# Fitting a minibinder to a staphylococcal helix-turn-helix regulator

The binder covers a surface of short helical stretches and connecting loops on a helix-turn-helix transcriptional regulator from Staphylococcaceae. Aromatic and aliphatic side chains lie here among acidic residues and lysines.

Target sequence: MTELTLKEWRSRRNLTQPELAKRVGISPSTYNIWENNPEIIKPKDAFKIAKALMVSIDEIIFLKEESYFKYVLVEDKEKVAT

Starting minibinder, 90 residues: SKKSLEEIASLLSEKIDKMIKLGYNLKKLKRLINKNSNDENAFFRDYLALRRAVRKIKAEAEASSDKDEELFETIEELEEIFEDFEDYPN

Backbone model:
């Protein structure tokens, strides 16, 4: 599965920040803040951005590396191992 | 009517419990989702982490020669909740 940052998805779509902001319905300055601080984006807006980029929200990297490690799964059961 | 974050957290917790019974280490994530059910921004991060975990588990299970029907049923139930949440802003 392809997983890219907001900047990478926007670049792949050949969109400027103002162009993507317009699709989302926000100001370019707001979008710039969000692209640089994706952890502050609220659910409504995250789904709007994903829709505007024509990708699933799961394909966008919103979590910083350190936050990701909190959720790393460790398999403990034999059933899963087989 | 519109579901609260607490209601969504409760629905997710029920399915996470099934995943835990199947041997997946999701107890910490379940705890975080319930703890943060009154904080939209924190809940959303836990929710995204859950979606990533389920997607990884699904991909690994699909690649396995030994298919677990109960696992895939639980994943489908979670995916239905995820779809409902995507409509949440409305």

All structures here are computed, and every judgment of binding comes from a prediction about the interface, with nothing measured. Each trial makes replacements in the binder and is compared with the current lead, the best design so far. At first this is the starting design, which cannot be placed reliably on the target.

## Trial 1: positions 22 and 23

Valine goes in place of Leu22 in helix 1, and isoleucine in place of Gly23 in the following loop. The design ranks lower than the start. Both new side chains branch close to the backbone and may restrict the turn out of the helix, but neither design has a dependable pose to check this against.

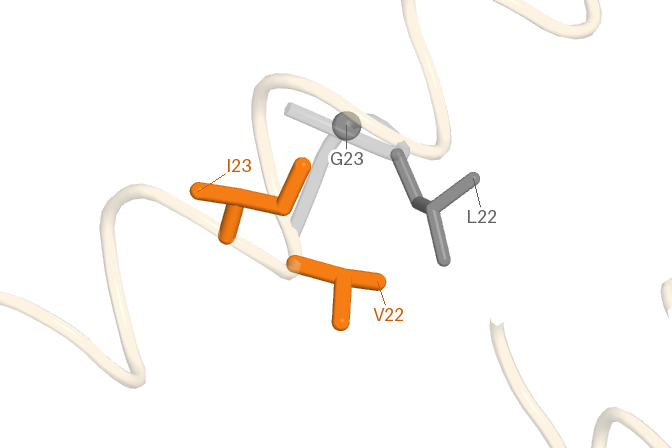
Valine in place of Leu22 and isoleucine in place of Gly23, with the old binder laid onto the new pose, old side chains gray and new ones orange; target residues, blue in close-ups, are too distant to appear. Throughout, dashed lines are the polar contacts of just the one model drawn; the discussion ignores those that don't recur across predictions.

## Trial 2: positions 44 and 45

With methionine in place of Phe44 and histidine in place of Arg45, both in helix 3, predicted binding is weaker. The binder gives up a rigid hydrophobic ring and a long cationic side chain. Its placement stays uncertain, so no particular contact accounts for the decline.

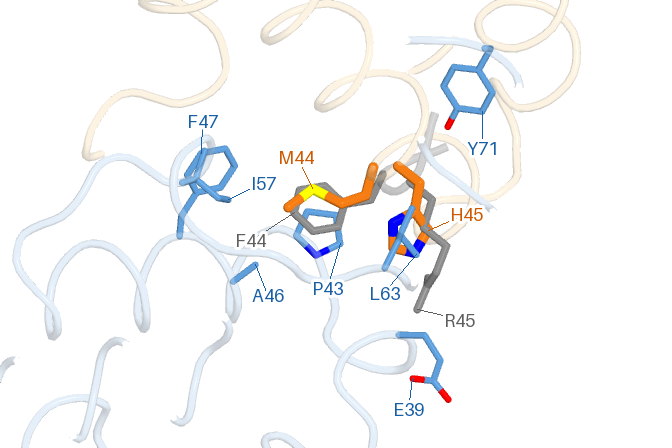
Methionine in place of Phe44 and histidine in place of Arg45, with target Pro43, Phe47 and Leu63.

## Trial 3: positions 23 and 55

Leucine in place of loop residue Gly23 accompanies asparagine in place of Arg55 in helix 3. Predicted affinity falls. Reduced loop flexibility or the loss of a positive charge could be responsible, though there is no reliable interface to distinguish them.

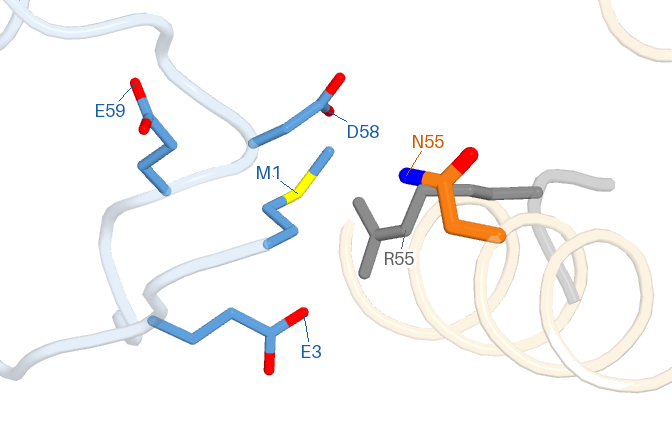
Asparagine in place of Arg55, with target Met1, Glu3, Asp58 and Glu59.

## Trial 4: positions 25 and 64

This trial puts isoleucine in place of Asn25 and lysine in place of Ser64, and it ranks lower. Both positions lie in loops, where small polar residues often support turns. That is only a possible explanation, since the binder's position remains unresolved.

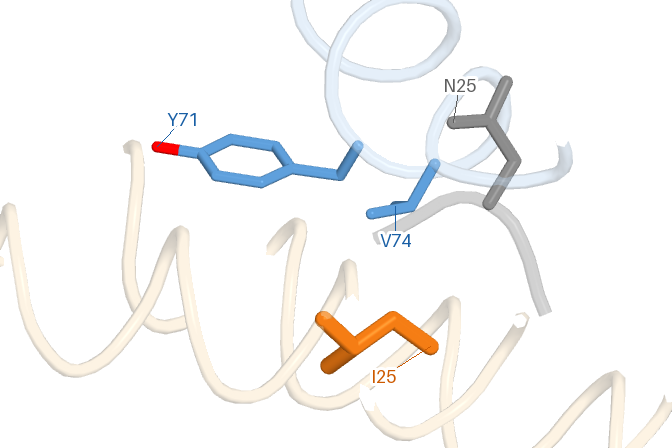
Isoleucine in place of Asn25, with target Tyr71 and Val74 and the old binder laid onto the new pose.

## Trial 5: positions 26 and 32

Phenylalanine in place of loop residue Leu26, with asparagine in place of Leu32 in helix 2, leaves predicted binding about the same. One site becomes aromatic and the other polar, yet no convincing pose emerges. The start remains the current lead.

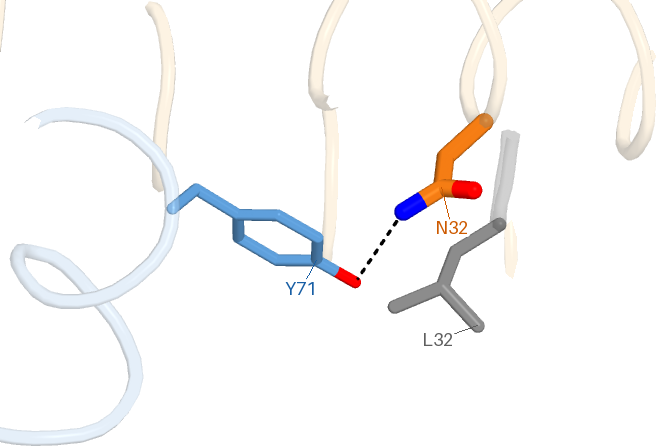
Asparagine in place of Leu32, with target Tyr71.

## Trial 6: positions 45 and 51

Helix 3 receives proline in place of Arg45 and methionine in place of Arg51. Predicted affinity falls. Proline lacks the backbone hydrogen that helical bonding needs, and the pair also removes positive charge. Either might matter, but the contacts are too uncertain to say.

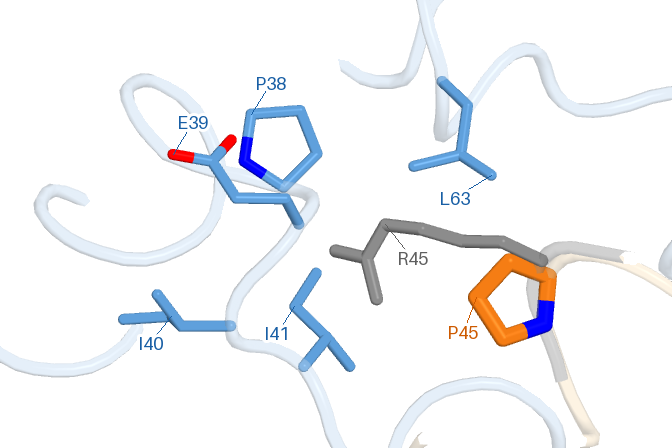
Proline in place of Arg45, with target Glu39, Ile41 and Leu63.

## Trial 7: positions 51 and 55

With histidine in place of Arg51 and leucine in place of Arg55, the design ranks lower. These arginines sit a turn apart on helix 3, and their shorter substitutes are less suited to pairing with acidic groups. Lost charge attraction is plausible, although no trustworthy pose confirms it.

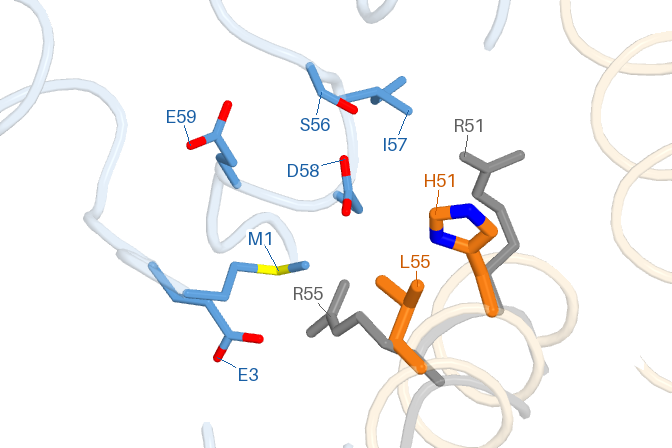
Histidine in place of Arg51 and leucine in place of Arg55, with target Glu3, Ile57 and Asp58.

## Trial 8: positions 49 and 51

Glycine goes in place of Ala49 and methionine in place of Arg51, and the ranking is essentially unchanged. Glycine usually loosens a helix, but no net cost appears. A tie between two designs that cannot be placed says little about what helix 3 tolerates when bound, and neither replacement is kept.

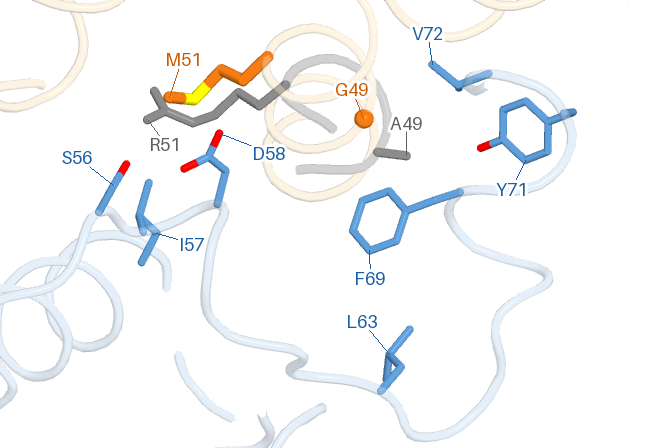
Glycine in place of Ala49 and methionine in place of Arg51, with target Ile57, Asp58, Leu63 and Tyr71.

## Trial 9: positions 22 and 40

Methionine in place of Leu22 in helix 1 comes with aspartate in place of Glu40 in helix 3. Predicted affinity holds roughly level. The replacements are conservative, preserving hydrophobicity and negative charge respectively. The pose is still undetermined, and the start stays the current lead.

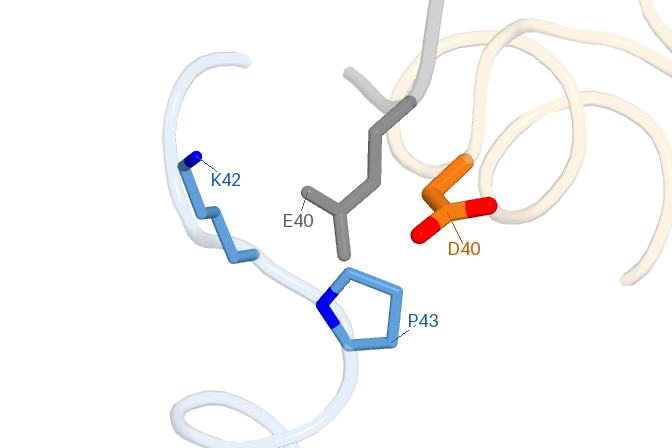
Aspartate in place of Glu40, with target Lys42 and Pro43.

## Trial 10: positions 41 and 45

With glycine in place of Asn41 and methionine in place of Arg45, the design ranks about the same as the start. This time helix 3 can be located. Binder Met45 rests against target Ile41, Phe62 and Leu63, a reasonable setting for a flexible nonpolar chain, while binder Gly41 grazes target Glu39, Ile41 and Lys42. These contacts bring no clear advantage, and the pair is not carried forward.

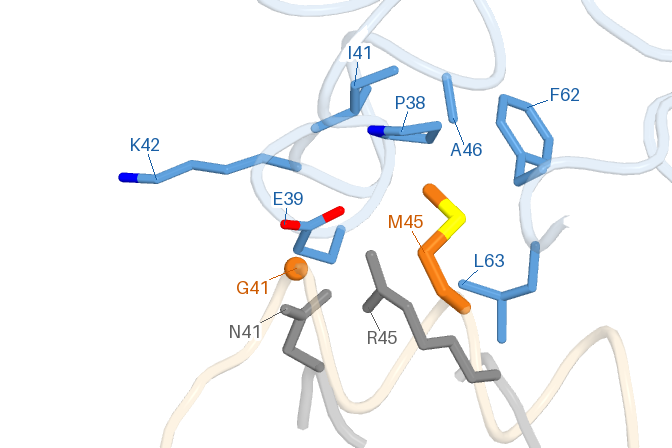
Glycine in place of Asn41 and methionine in place of Arg45, with target Glu39, Ile41, Lys42, Phe62 and Leu63.

## Trial 11: positions 29 and 45

Valine goes in place of Leu29 in helix 2, and lysine in place of Arg45 in helix 3. Predicted binding is stronger. Unlike the start, this design has a defined pose, in which binder Lys45 lies against target Leu63 and binder Val29 makes no lasting contact.

Lysine can lend its hydrocarbon stem to a leucine while keeping a charged tip, which may suit this site. Valine could also act indirectly, so neither replacement earns sole credit. Both enter the current lead.

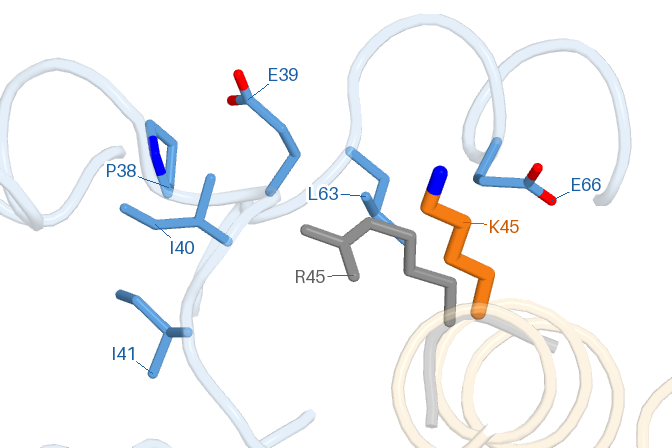
Lysine in place of Arg45, with target Glu39, Ile41, Leu63 and Glu66.

## Trial 12: positions 28 and 29

Helix 2 takes glutamate in place of Lys28 and leucine in place of Val29, restoring the original residue there. Predicted affinity rises sharply. Binder Lys28 lay against target Leu73, whereas Glu28 only brushes target Lys70. Binder Leu29 reaches target Tyr71, which the shorter valine did not steadily touch.

Elsewhere, binder Leu32 meets target Lys70, and binder Asp46 gains hydrogen bonding to target Tyr71, partly through backbone. The salt bridge from binder Arg52 to target Glu3 is lost. Better enclosure of the tyrosine probably outweighs that loss, and reversing the charge near target Lys70 may help. The current lead now carries Glu28, Leu29 and Lys45.

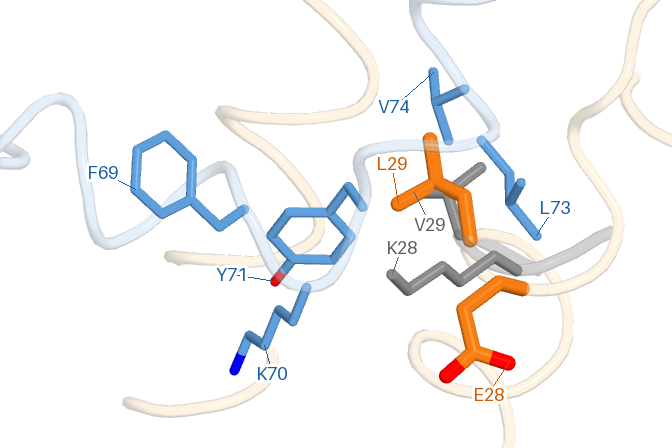
Glutamate in place of Lys28 and leucine in place of Val29, with target Lys70, Tyr71 and Leu73.

## Trial 13: positions 45 and 85

With alanine in place of Lys45 and glutamine in place of Phe85 in helix 4, the design ranks far lower. In the current lead, Lys45 leans on target Glu39 and Leu63, and binder Phe85 covers target Pro43 and Phe47. The variant no longer has a credible pose. Alanine lacks lysine's reach, and polar glutamine is a poor substitute for a ring against nonpolar residues, so either replacement could explain the loss.

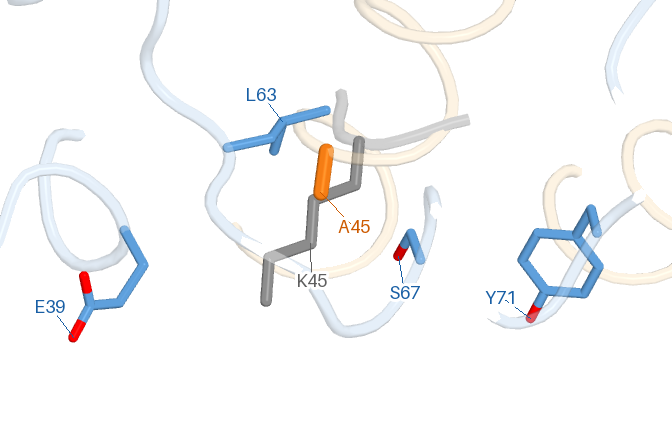
Alanine in place of Lys45, with target Glu39, Leu63 and Tyr71.

## Trial 14: positions 86 and 89

Helix 4 receives lysine in place of Glu86 and valine in place of Pro89. The design ranks higher. Binder Lys86 sits against target Phe47, as the glutamate did. Binder Pro89 touched only target Lys44, while Val89 extends to target Pro43 and Phe47 as well. Binder Asn41 gains contact with target Lys42, and binder Phe44 leaves target Phe47.

Broader nonpolar coverage by valine is a plausible cause, though the charge reversal is not tested separately. Both replacements join the current lead.

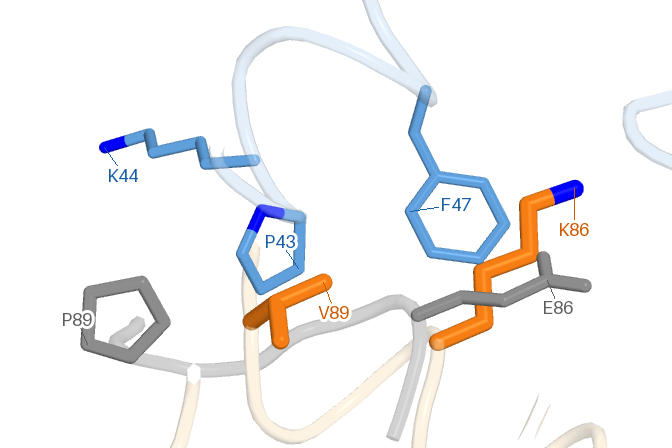
Lysine in place of Glu86 and valine in place of Pro89, with target Pro43, Lys44 and Phe47.

## Trial 15: positions 23 and 46

Aspartate goes in place of Gly23 in the loop, and tryptophan in place of Asp46 in helix 3. Predicted binding is much weaker. Binder position 23 stays peripheral, now skimming target Lys77 as well as Lys79. Binder Trp46 rests on target Leu63, giving up the aspartate's packing and hydrogen bond with target Tyr71.

The binder shifts, and its Leu32, Leu48 and Arg51 part from target Tyr71, Leu63 and Ile57 respectively. Binder Asn41 and Lys45 find hydrogen bonds to the target backbone, and binder Phe44 regains target Phe47, apparently without compensating. The bulky indole may not fit where a small polar group did.

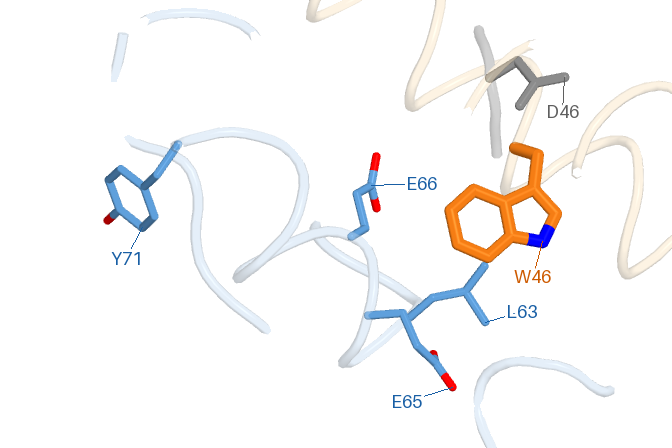
Tryptophan in place of Asp46, with target Leu63, Glu65, Glu66 and Tyr71.

## Trial 16: positions 22 and 28

With tryptophan in place of Leu22 and aspartate in place of Glu28, predicted affinity falls steeply. Neither residue at binder position 22 holds a target contact. Binder Glu28 lies against target Tyr71 in the current lead, but the shorter Asp28 scarcely reaches it, and the hydrogen bond from binder Asp46 to that tyrosine disappears. Since charge is preserved, length may be what matters at position 28, although tryptophan could also disturb the binder's own packing.

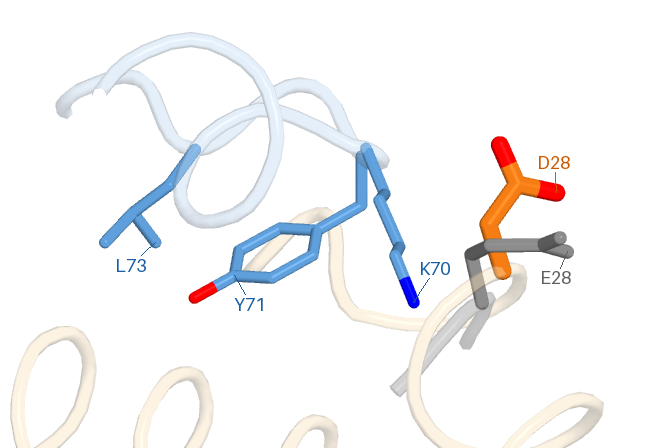
Aspartate in place of Glu28, with target Lys70, Tyr71 and Leu73.

## Trial 17: positions 24 and 26

The loop after helix 1 takes histidine in place of both Tyr24 and Leu26, and the design ranks lower. Binder Tyr24 lay along target Lys79, a contact His24 does not maintain, and binder Asn41 separates from target Lys42. The larger ring may offer a better surface for the lysine's stem. Binder position 26 has no persistent target contact before or after, so any effect there is probably indirect.

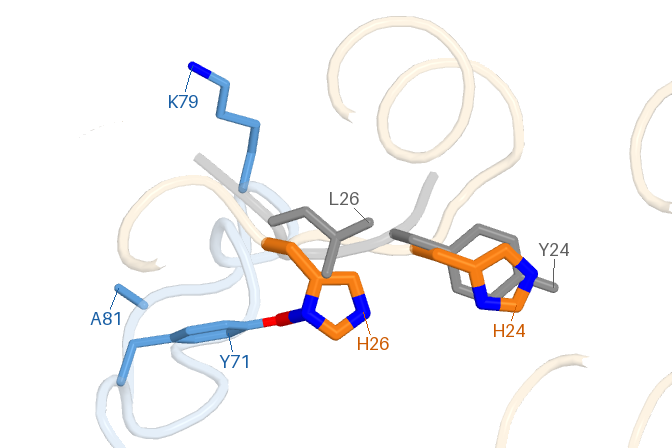
Histidine in place of Tyr24 and Leu26, with target Tyr71, Lys79 and Ala81.

## Trial 18: positions 25 and 85

Aspartate in place of loop residue Asn25 is paired with leucine in place of Phe85 in helix 4. Predicted binding is far weaker. Binder Asn25 only skimmed target Val72 and Lys79, whereas Asp25 settles against target Lys70. Binder Leu85 loses the phenylalanine's hold on target Pro43 and Phe47.

The pose moves. Binder Tyr24, Phe44 and Lys45 pick up target Leu73, Phe47 and the Ile41 backbone respectively, but binder Glu40 leaves target Pro43. Target Tyr71 loses its packing with binder Leu32 and its hydrogen bond with binder Asp46. Hydrophobicity alone may be insufficient at position 85, though the new aspartate could also drive the shift.

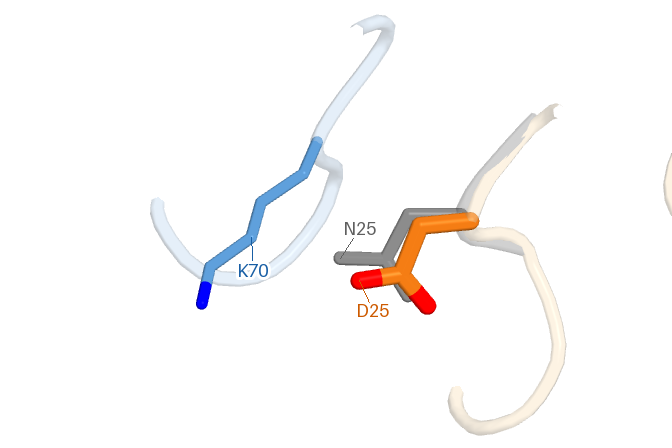
Aspartate in place of Asn25, with target Lys70 and the old binder laid onto the new pose.

## The resulting design

The best design comes from trial 14. It ranks far higher than the start and has a confidently predicted interface. It carries glutamate in place of Lys28, lysine in place of Arg45, lysine in place of Glu86 and valine in place of Pro89.

Final sequence: SKKSLEEIASLLSEKIDKMIKLGYNLKELKRLINKNSNDENAFFKDYLALRRAVRKIKAEAEASSDKDEELFETIEELEEIFEDFKDYVN

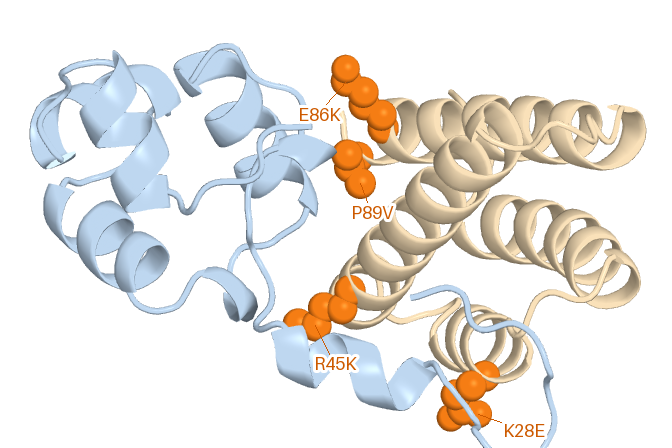
The whole final complex, with the target pale blue, the binder pale orange and side chains that differ from the start as orange spheres.

## What this target wants from a binder

The predictions favor surrounding target Tyr71. Binder Glu28, Leu29, Leu32 and Ala49 fit around it, while binder Asp46 supplies a hydrogen bond whose loss repeatedly accompanies much weaker predicted binding. They also favor nonpolar cover for target Pro43 and Phe47, from an aromatic ring at binder position 85 and valine at 89, supported by binder Phe44, Tyr47 and the stem of Lys86.

Along helix 3, the favored design sets Lys45 and Leu48 against target Leu63. Its arginines meet acidic residues: Arg51 pairs with target Asp58, Arg52 with target Glu65, and Arg55 with target Glu3 and Asp58.

In the binder, the predictions argue against bulk at 46, shorter side chains at 28 or 29, alanine or proline at 45, and giving up Tyr24, the ring at 85 or the charge at 55. Because every trial changes two residues together, each single-position preference remains an inference.